Q: One lysine stands out in the patch of a lipocalin-like domain protein from Pseudomonadota that this nanobody is modelled to cover, because most of its neighbours are small, polar or greasy. What does such a site ask of a binder? These are the two chains, each numbered straight through from its first residue.
Target: MVSSPWVGRWQGPEGTYLEITGGPGTYSVTVQNLDGPRSFNAKAGTDTLVFERDGVLETIHAGSGPETGMKWLADKRDCLIVKTGEGYCRD
Starting nanobody: EVQLVESGGGLVQAGGSLRLSCAASGSISDFLAVGWYRQAPGKQRVVVASIFNDDEITYSNSVKGRFTISRDNAKNTVYLQMNSLKPEDTAVYYCWLIDLSGRIYWGQGTQVTVSS

Predicted structure:
């Protein structure tokens, strides 16, 4: 599965963002949060991107704002979710 | 559902070698990635080595040059060759794999103890 529709910038609360570039198959994922922007190499599955952050395997899936578990995004519909509490949206 | 069973752990003196094996109940050629992580006493678990389905291999900095990950798709088995072992390598070693939908599977682990 190609994750090309995910390419670009996705906005989180308080100036955080997730930016995806590259593809197909291998993407660069940049995460801006409290620790500053950090970039990772990600591999695409059917409906996911996988990367390693700080010794932990992380996955990204599409979902709705409520699925992020973040009340600041609860009215959003088009989001990428790393885990509960870490989500980024476009709408 | 995929089951993973690790083997090959044990007690070894510093400088020694061990080879870990991980048998999978399904085909490992159908997964996005396979690899190993370890958890030392009192520490969080960390990824040690990974093989992706495009054959890219990555290692943590602490094991580069000493450990080698490989796989045998015909046997549905992943290996970790550990050379030049140090007491700091003492941990429970788990294999893992990630399917194409992003689901992660974990084994039950095998203990590696490196004595000085």
């Amino acid at each position: 599965m190609v994750s090309s529709p995910w390419v670009g910038r996705w906005q989180g609360p308080e100036g955080t963002y997730l930016e995806i570039t590259g593809g197909p198959g291998t993407y660069s994922v940049t995460v801006q949060n409290l620790d500053g922007p950090r970039s990772f190499n990600a591999k695409a599955g059917t409906d996911t991107l996988v990367f390693e952050r700080d010794g932990v395997l992380e996955t990204i899936h599409a979902g709705s704002g409520p699925e992020t578990g973040m009340k600041w995004l609860a009215d959003k519909r088009d989001c990428l979710i790393v885990k509960t509490g870490e989500g980024y949206c476009r709408d | 559902e995929v089951q993973l069973v690790e083997s090959g752990g044990g007690l070894v003196q510093a400088g020694g070698s061990l080879r870990l094996s991980c048998a999978a109940s399904g085909s490992i050629s159908d997964f996005l990635a396979v690899g190993w992580y370890r958890q030392a006493p009192g520490k969080q678990r960390v990824v040690v080595a990974s093989i992706f389905n495009d054959d890219e291999i990555t290692y943590s900095n602490s094991v580069k040059g000493r450990f080698t990950i490989s796989r045998d798709n015909a046997k549905n088995t992943v290996y970790l060759q550990m050379n030049s072992l140090k007491p700091e390598d003492t941990a429970v070693y788990y294999c893992w794999l990630i399917d194409l939908s992003g689901r992660i599977y974990w084994g039950q682990g095998t203990q590696v103890t490196v004595s000085s």
The lysine is K43. How does the starting design meet it and its surroundings?

A: Binder residues D54 and E56, both in CDR2, form salt bridges with target K43, and F52 lies against it. In CDR1, L32 covers target A44, G45 and V50. Framework V47 packs on E52, G55 and L57, while CDR3 supplies W96 against L57 and I98 against V50 and L57. CDR3 also pairs by backbone with the T46 loop and reaches strand residue H61. All of this, poses and effects on binding alike, comes from a structure prediction model; no laboratory test stands behind it.

Q: The starting design is the first baseline. Round one is T58S/I98F. On the binder, T58 in CDR2 only grazes target E52, while I98 in CDR3 packs on V50 and L57. Is the variant predicted to be better, worse or a tie?

A: Worse, by a wide predicted margin, so the baseline stays. The model no longer settles on a reliable placement, leaving no new contacts to read. Phenylalanine's bulk may suit the I98 pocket poorly, but the two swaps aren't separated.

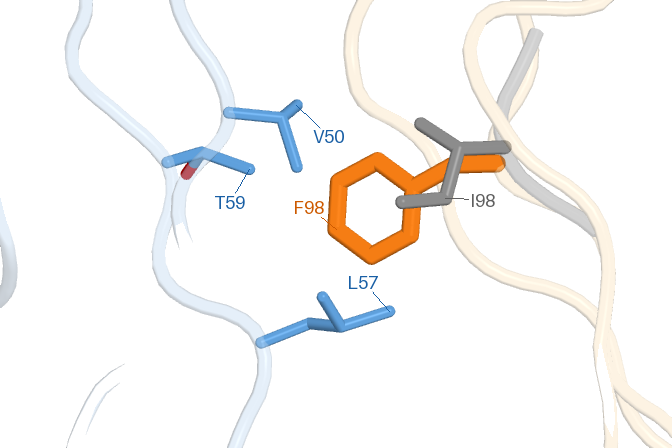
I98F in close-up, with the old side chain gray, the new one orange, and target residues V50, L57 and T59 blue. Only one of the repeated predictions is pictured each time, with dashes for its possible hydrogen bonds; a bond that most other predictions lack is treated as absent in the text.

Q: Next is L32N/F52Y on that same baseline. L32 covers target A44, G45 and V50; F52 rests on K43. Is this a predicted improvement or a regression?

A: A large predicted regression, and the baseline holds. The binding pose becomes uncertain again. Asparagine is polar where leucine met a largely nonpolar surface, which may hurt, though F52Y could share the blame.

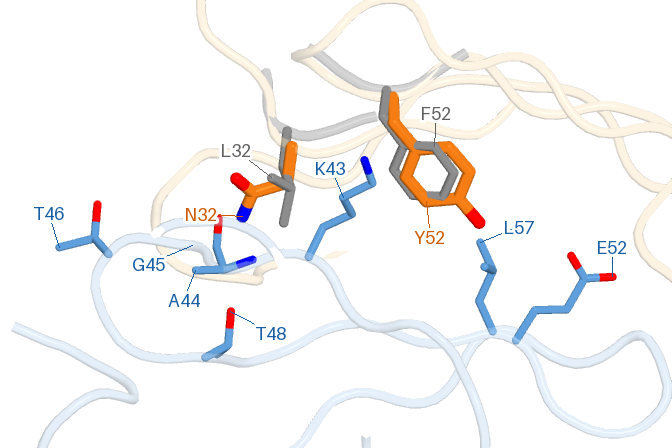
L32N and F52Y in close-up, with target residues including K43, A44 and G45.

Q: Round three is E56W/S101T. E56 packs on target K43 and has a salt bridge with it; S101, in CDR3, has a backbone hydrogen bond to H61. Does the pair strengthen or weaken the modelled complex?

A: Neither: it is predicted to be about level, and the baseline is kept. W56 lies on target N41 and K43 without the salt bridge, T101 keeps the backbone bond to H61, and L32 loses its contact with G45. Perhaps the tryptophan's broad surface makes up for the lost charge pairing.

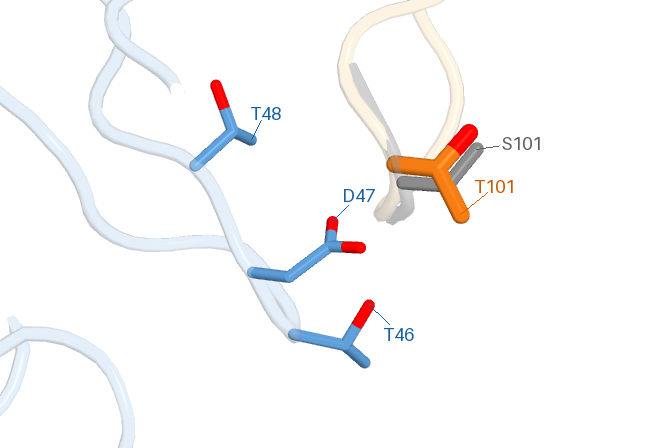
S101T in close-up, beside target residues T46, D47 and T48.

Q: Now L100M/S101Y, two neighbours in CDR3. L100 pairs with target T46 backbone to backbone, and S101 has its backbone bond to H61. Better, worse or a tie, by the prediction?

A: Better, plainly so in the prediction, and this pair becomes the baseline. M100 keeps the T46 pairing and adds packing on G45. Y101 keeps the H61 bond and lies on T46 and D47, while binder I104 gains contact with L57. The larger side chains probably cover more of the loop, but the gain belongs to the pair.

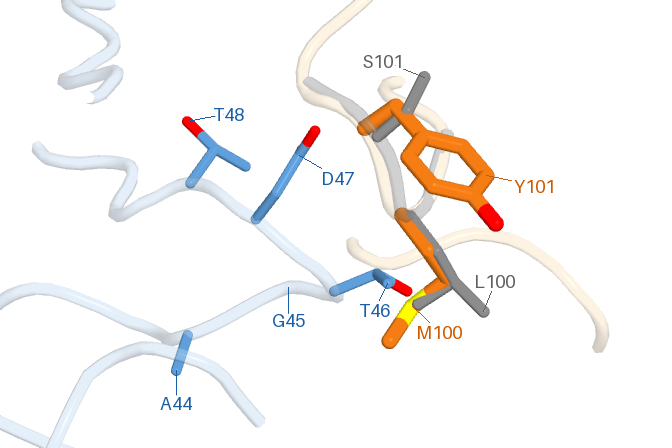
L100M and S101Y in close-up, with target residues A44 to T48.

Q: On the new baseline, try L32S/F52L. L32 still covers A44, G45 and V50, and F52 still sits on K43. An improvement or a regression in predicted binding?

A: A regression, and a large one by the model's account; the baseline is unchanged. No dependable pose remains. Serine is small and polar, so it probably covers the nonpolar patch poorly, while F52L removes an aromatic ring near K43. Their shares can't be told apart.

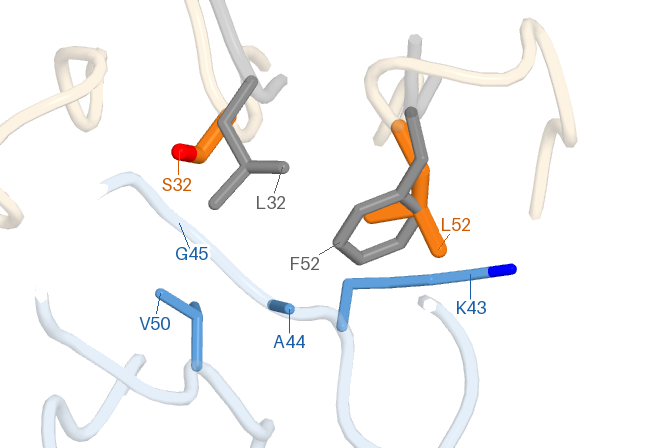
L32S and F52L in close-up, with target residues K43, A44, G45 and V50.

Q: M100Q comes alone. M100 packs on target G45 and pairs with T46 through its backbone. Does the swap strengthen or weaken the predicted complex?

A: It weakens it, clearly but not drastically in the prediction, so M100 stays. Q100 keeps the backbone pairing with T46 but loses the packing on G45. The likely reason is that glutamine's polar end is a poorer match for that surface than methionine.

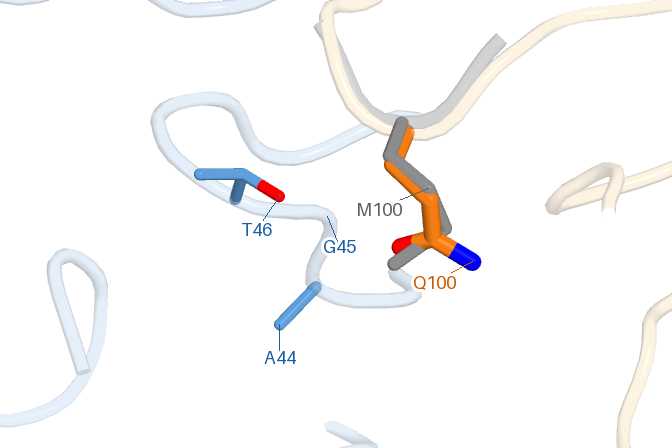
M100Q in close-up, beside target residues A44, G45 and T46.

Q: What about L32V/G102W? L32 covers A44, G45 and V50, while G102, in CDR3, has only slight contact with target T48 and T59. Is it expected to be better, worse or a tie?

A: Worse, with a large predicted drop, and the baseline stands. The pose is no longer trustworthy. Tryptophan may simply be too big for the space glycine occupies; valine is also shorter than leucine, and this round can't apportion the harm.

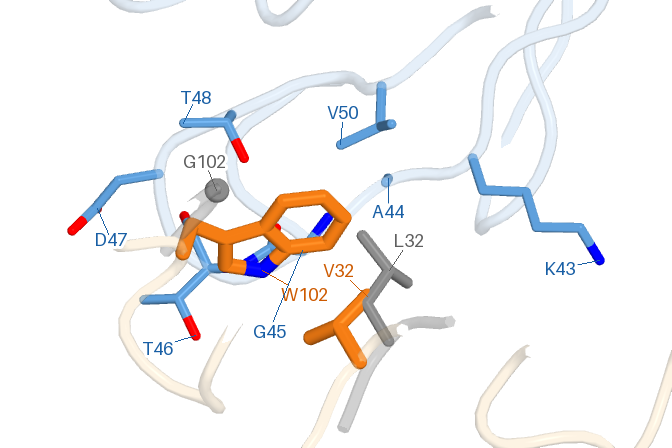
G102W and L32V in close-up, with target residues K43 to T48 and V50.

Q: F52W/Y101S is next. F52 rests on K43; Y101 packs on T46 and D47 and has the backbone bond to H61. Improvement or regression, as modelled?

A: Neither; it is predicted to perform on par, and the baseline is retained. W52 covers K43 and reaches V50. S101 keeps the backbone bond but loses the packing on T46 and D47, and E56 no longer packs on K43. The wider ring at 52 may offset those losses.

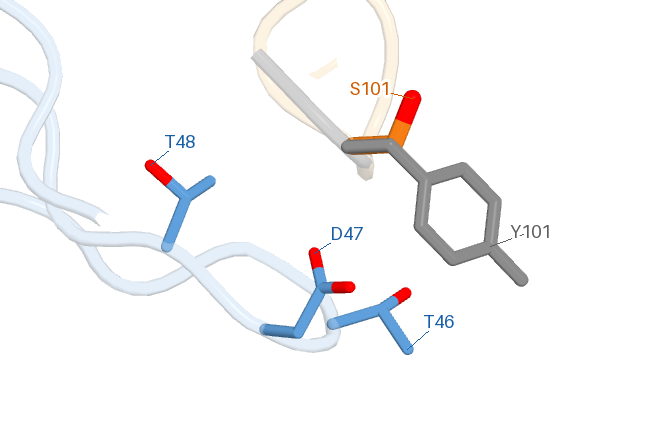
Y101S in close-up, beside target residues T46, D47 and T48.

Q: G102L now stands alone, at the glycine that scarcely meets T48 and T59. Does it strengthen or weaken the modelled complex?

A: It weakens it greatly, according to the prediction, and G102 remains. The model loses its confident placement. With no other swap involved, the likely reading is that this spot has little tolerance for a side chain.

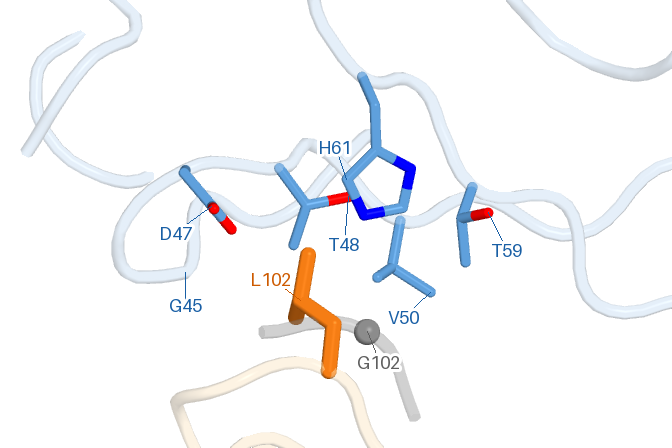
G102L laid onto the earlier design's pose, with target residues including G45, T48, T59 and H61.

Q: Consider D54W/M100T. D54 has a salt bridge with K43; M100 packs on G45 and pairs with T46. Better, worse or a tie in the prediction?

A: Worse, and by a lot in the model's ranking, so the baseline is kept. The complex has no reliable pose. D54W removes a negative charge facing the lysine, and M100T shortens a nonpolar side chain; either could contribute.

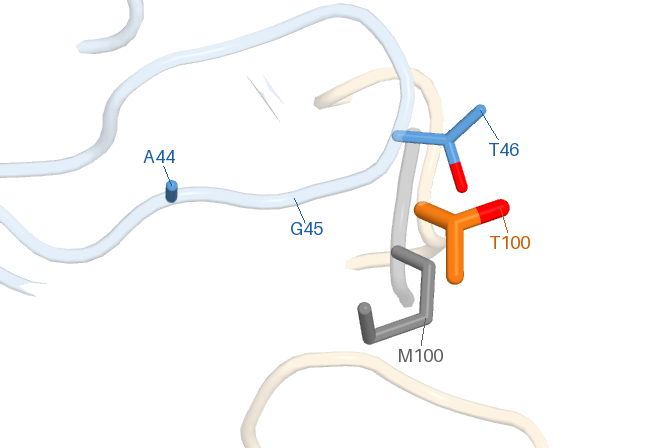
M100T in close-up, beside target residues A44, G45 and T46.

Q: F31Y/E56D follows. F31, in CDR1, has no steady contact with the target; E56 packs on K43 and has a salt bridge with it. A predicted improvement or a regression?

A: An improvement, a plain one in the prediction, and both swaps join the baseline. D56 keeps the packing and the salt bridge, and Y31 still has no steady target contact. The listed contacts therefore don't explain the gain, nor show which swap brings it.

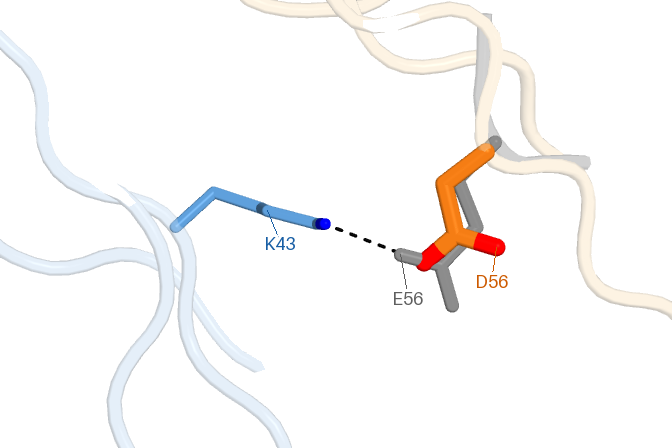
E56D in close-up, facing target residue K43.

Q: From there, L32R/D54N. L32 now packs on A44 and V50, and D54 has its salt bridge with K43. Does the pair strengthen or weaken predicted binding?

A: It weakens it severely in the prediction, leaving the baseline as it was. No confident arrangement survives. Arginine puts a positive charge near K43 and asparagine takes a negative one away, so charge is a plausible cause, though the two effects are merged.

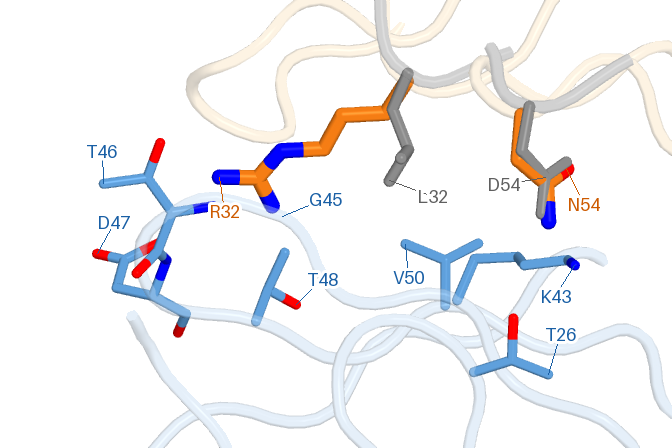
L32R and D54N laid onto the earlier design's pose, with target residues including K43, G45, D47 and V50.

Q: A33G is a single swap in CDR1, at an alanine with no steady target contact. Better, worse or a tie, as predicted?

A: Better, by a plain predicted step, and G33 enters the baseline. It still touches nothing on the target itself, but L32 regains G45 and D54 now packs on K43 as well. Losing a methyl group may let the neighbouring residues settle closer.

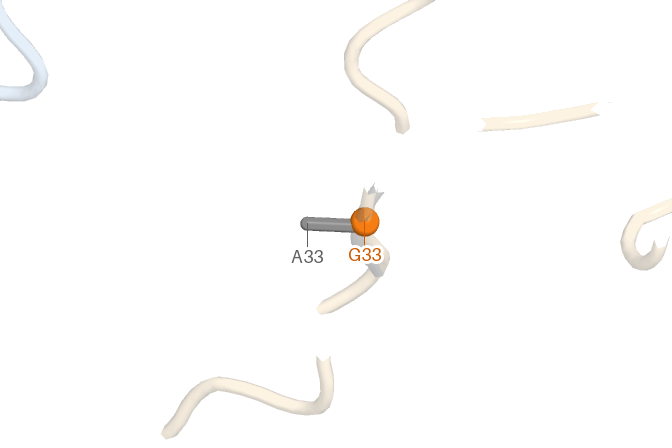
A33G in close-up, with no target residue near enough to be drawn.

Q: L32N returns, this time alone, with L32 covering A44, G45 and V50. Improvement or regression in the modelled binding?

A: A regression, again large in the prediction, and L32 stays. The pose is lost to uncertainty. Here the harm belongs to L32N itself, most likely because a polar side chain replaces a greasy one on a mainly nonpolar patch.

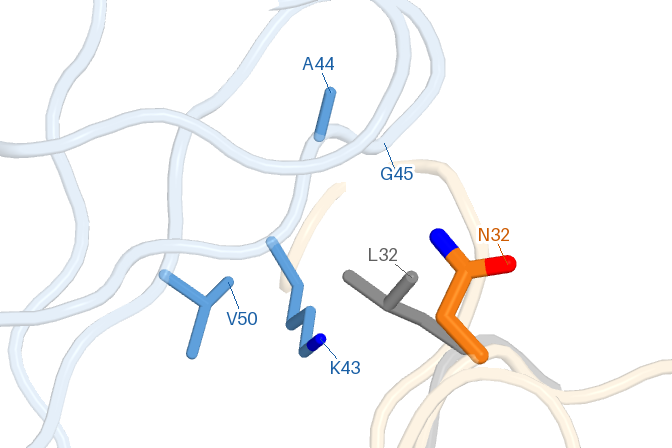
L32N laid onto the earlier design's pose, with target residues K43, A44, G45 and V50.

Q: F52Q/G102N pairs the residue on K43 with the glycine near T48 and T59. Does it strengthen or weaken the predicted complex?

A: It weakens it markedly, by the model's estimate; the baseline doesn't move. There is no firm pose to interpret. Q52 lacks the aromatic ring, and N102 adds a side chain where glycine had none, so either may be at fault.

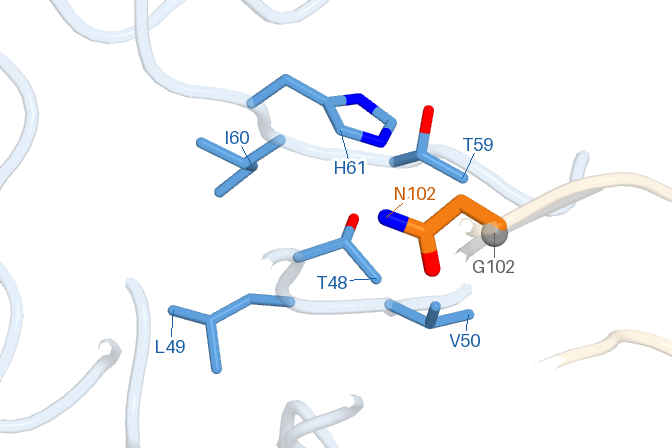
G102N laid onto the earlier design's pose, with target residues T48 to V50 and T59 to H61.

Q: And F52I/Y101S? F52 packs on K43, while Y101 now shows only its backbone bond to H61. Is the pair predicted better, worse or a tie?

A: Worse, far worse in the prediction, so the baseline survives. I52 still touches K43 and S101 keeps the H61 bond, but D54 loses both its packing and its salt bridge with K43, and L32 loses G45. Isoleucine lacks the flat ring, which may matter; Y101S keeps that from being certain.

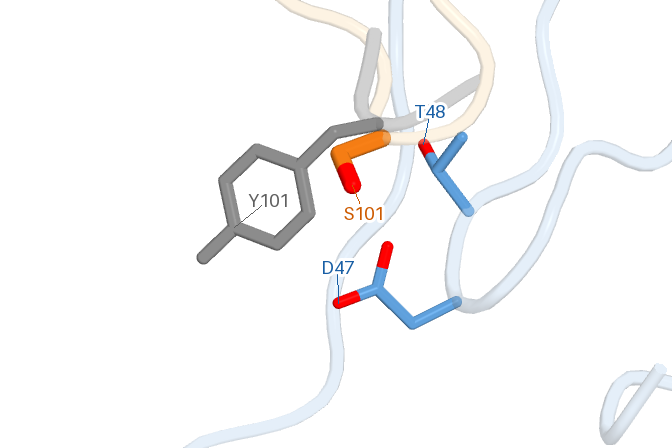
Y101S in close-up, beside target residues D47 and T48.

Q: Which design does that leave on top?

A: The baseline set by A33G, which also carries F31Y, E56D, L100M and S101Y. It is predicted to bind far better than the start, with a confidently modelled interface.
Final nanobody: EVQLVESGGGLVQAGGSLRLSCAASGSISDYLGVGWYRQAPGKQRVVVASIFNDDDITYSNSVKGRFTISRDNAKNTVYLQMNSLKPEDTAVYYCWLIDMYGRIYWGQGTQVTVSS

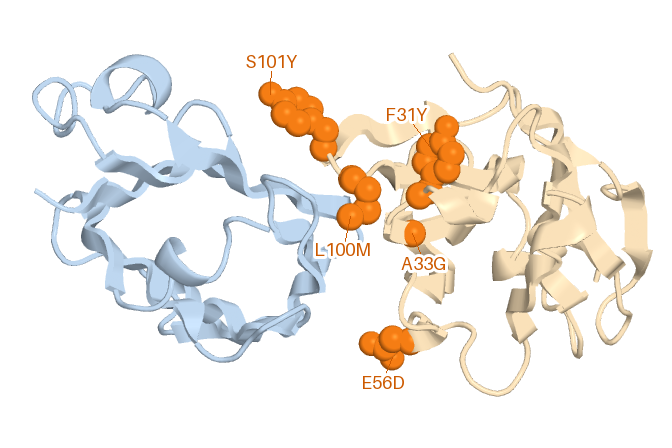
The whole final complex, target pale blue and nanobody pale orange, with the side chains that differ from the start as orange spheres.

Q: So what does this target want from a binder?

A: The predictions favor acidic residues facing K43: D54 and D56 both have salt bridges with it. Position 56 has some latitude, since W56 came out level alongside S101T; both replacements of D54 fared badly, but always with a partner swap. At 52, an aromatic ring looks safest. Tryptophan held level in company, while Y, L, Q and I all sat in losing pairs, so even a ring is no guarantee.

Over A44, G45 and V50, keep leucine at 32. Asparagine fails there alone, and S, V and R fail in pairs. M100 suits G45 better than glutamine does, and G102 should stay glycine: leucine alone is predicted to be very damaging. V47, W96 and I98 supply nonpolar cover around V50 and L57; the first two were never varied, and I98F lost only in company. Position 101 holds H61 through its backbone, so its side chain seems freer. Above all, avoid polar groups at 32, bulk at 102 and giving up negative charge near K43.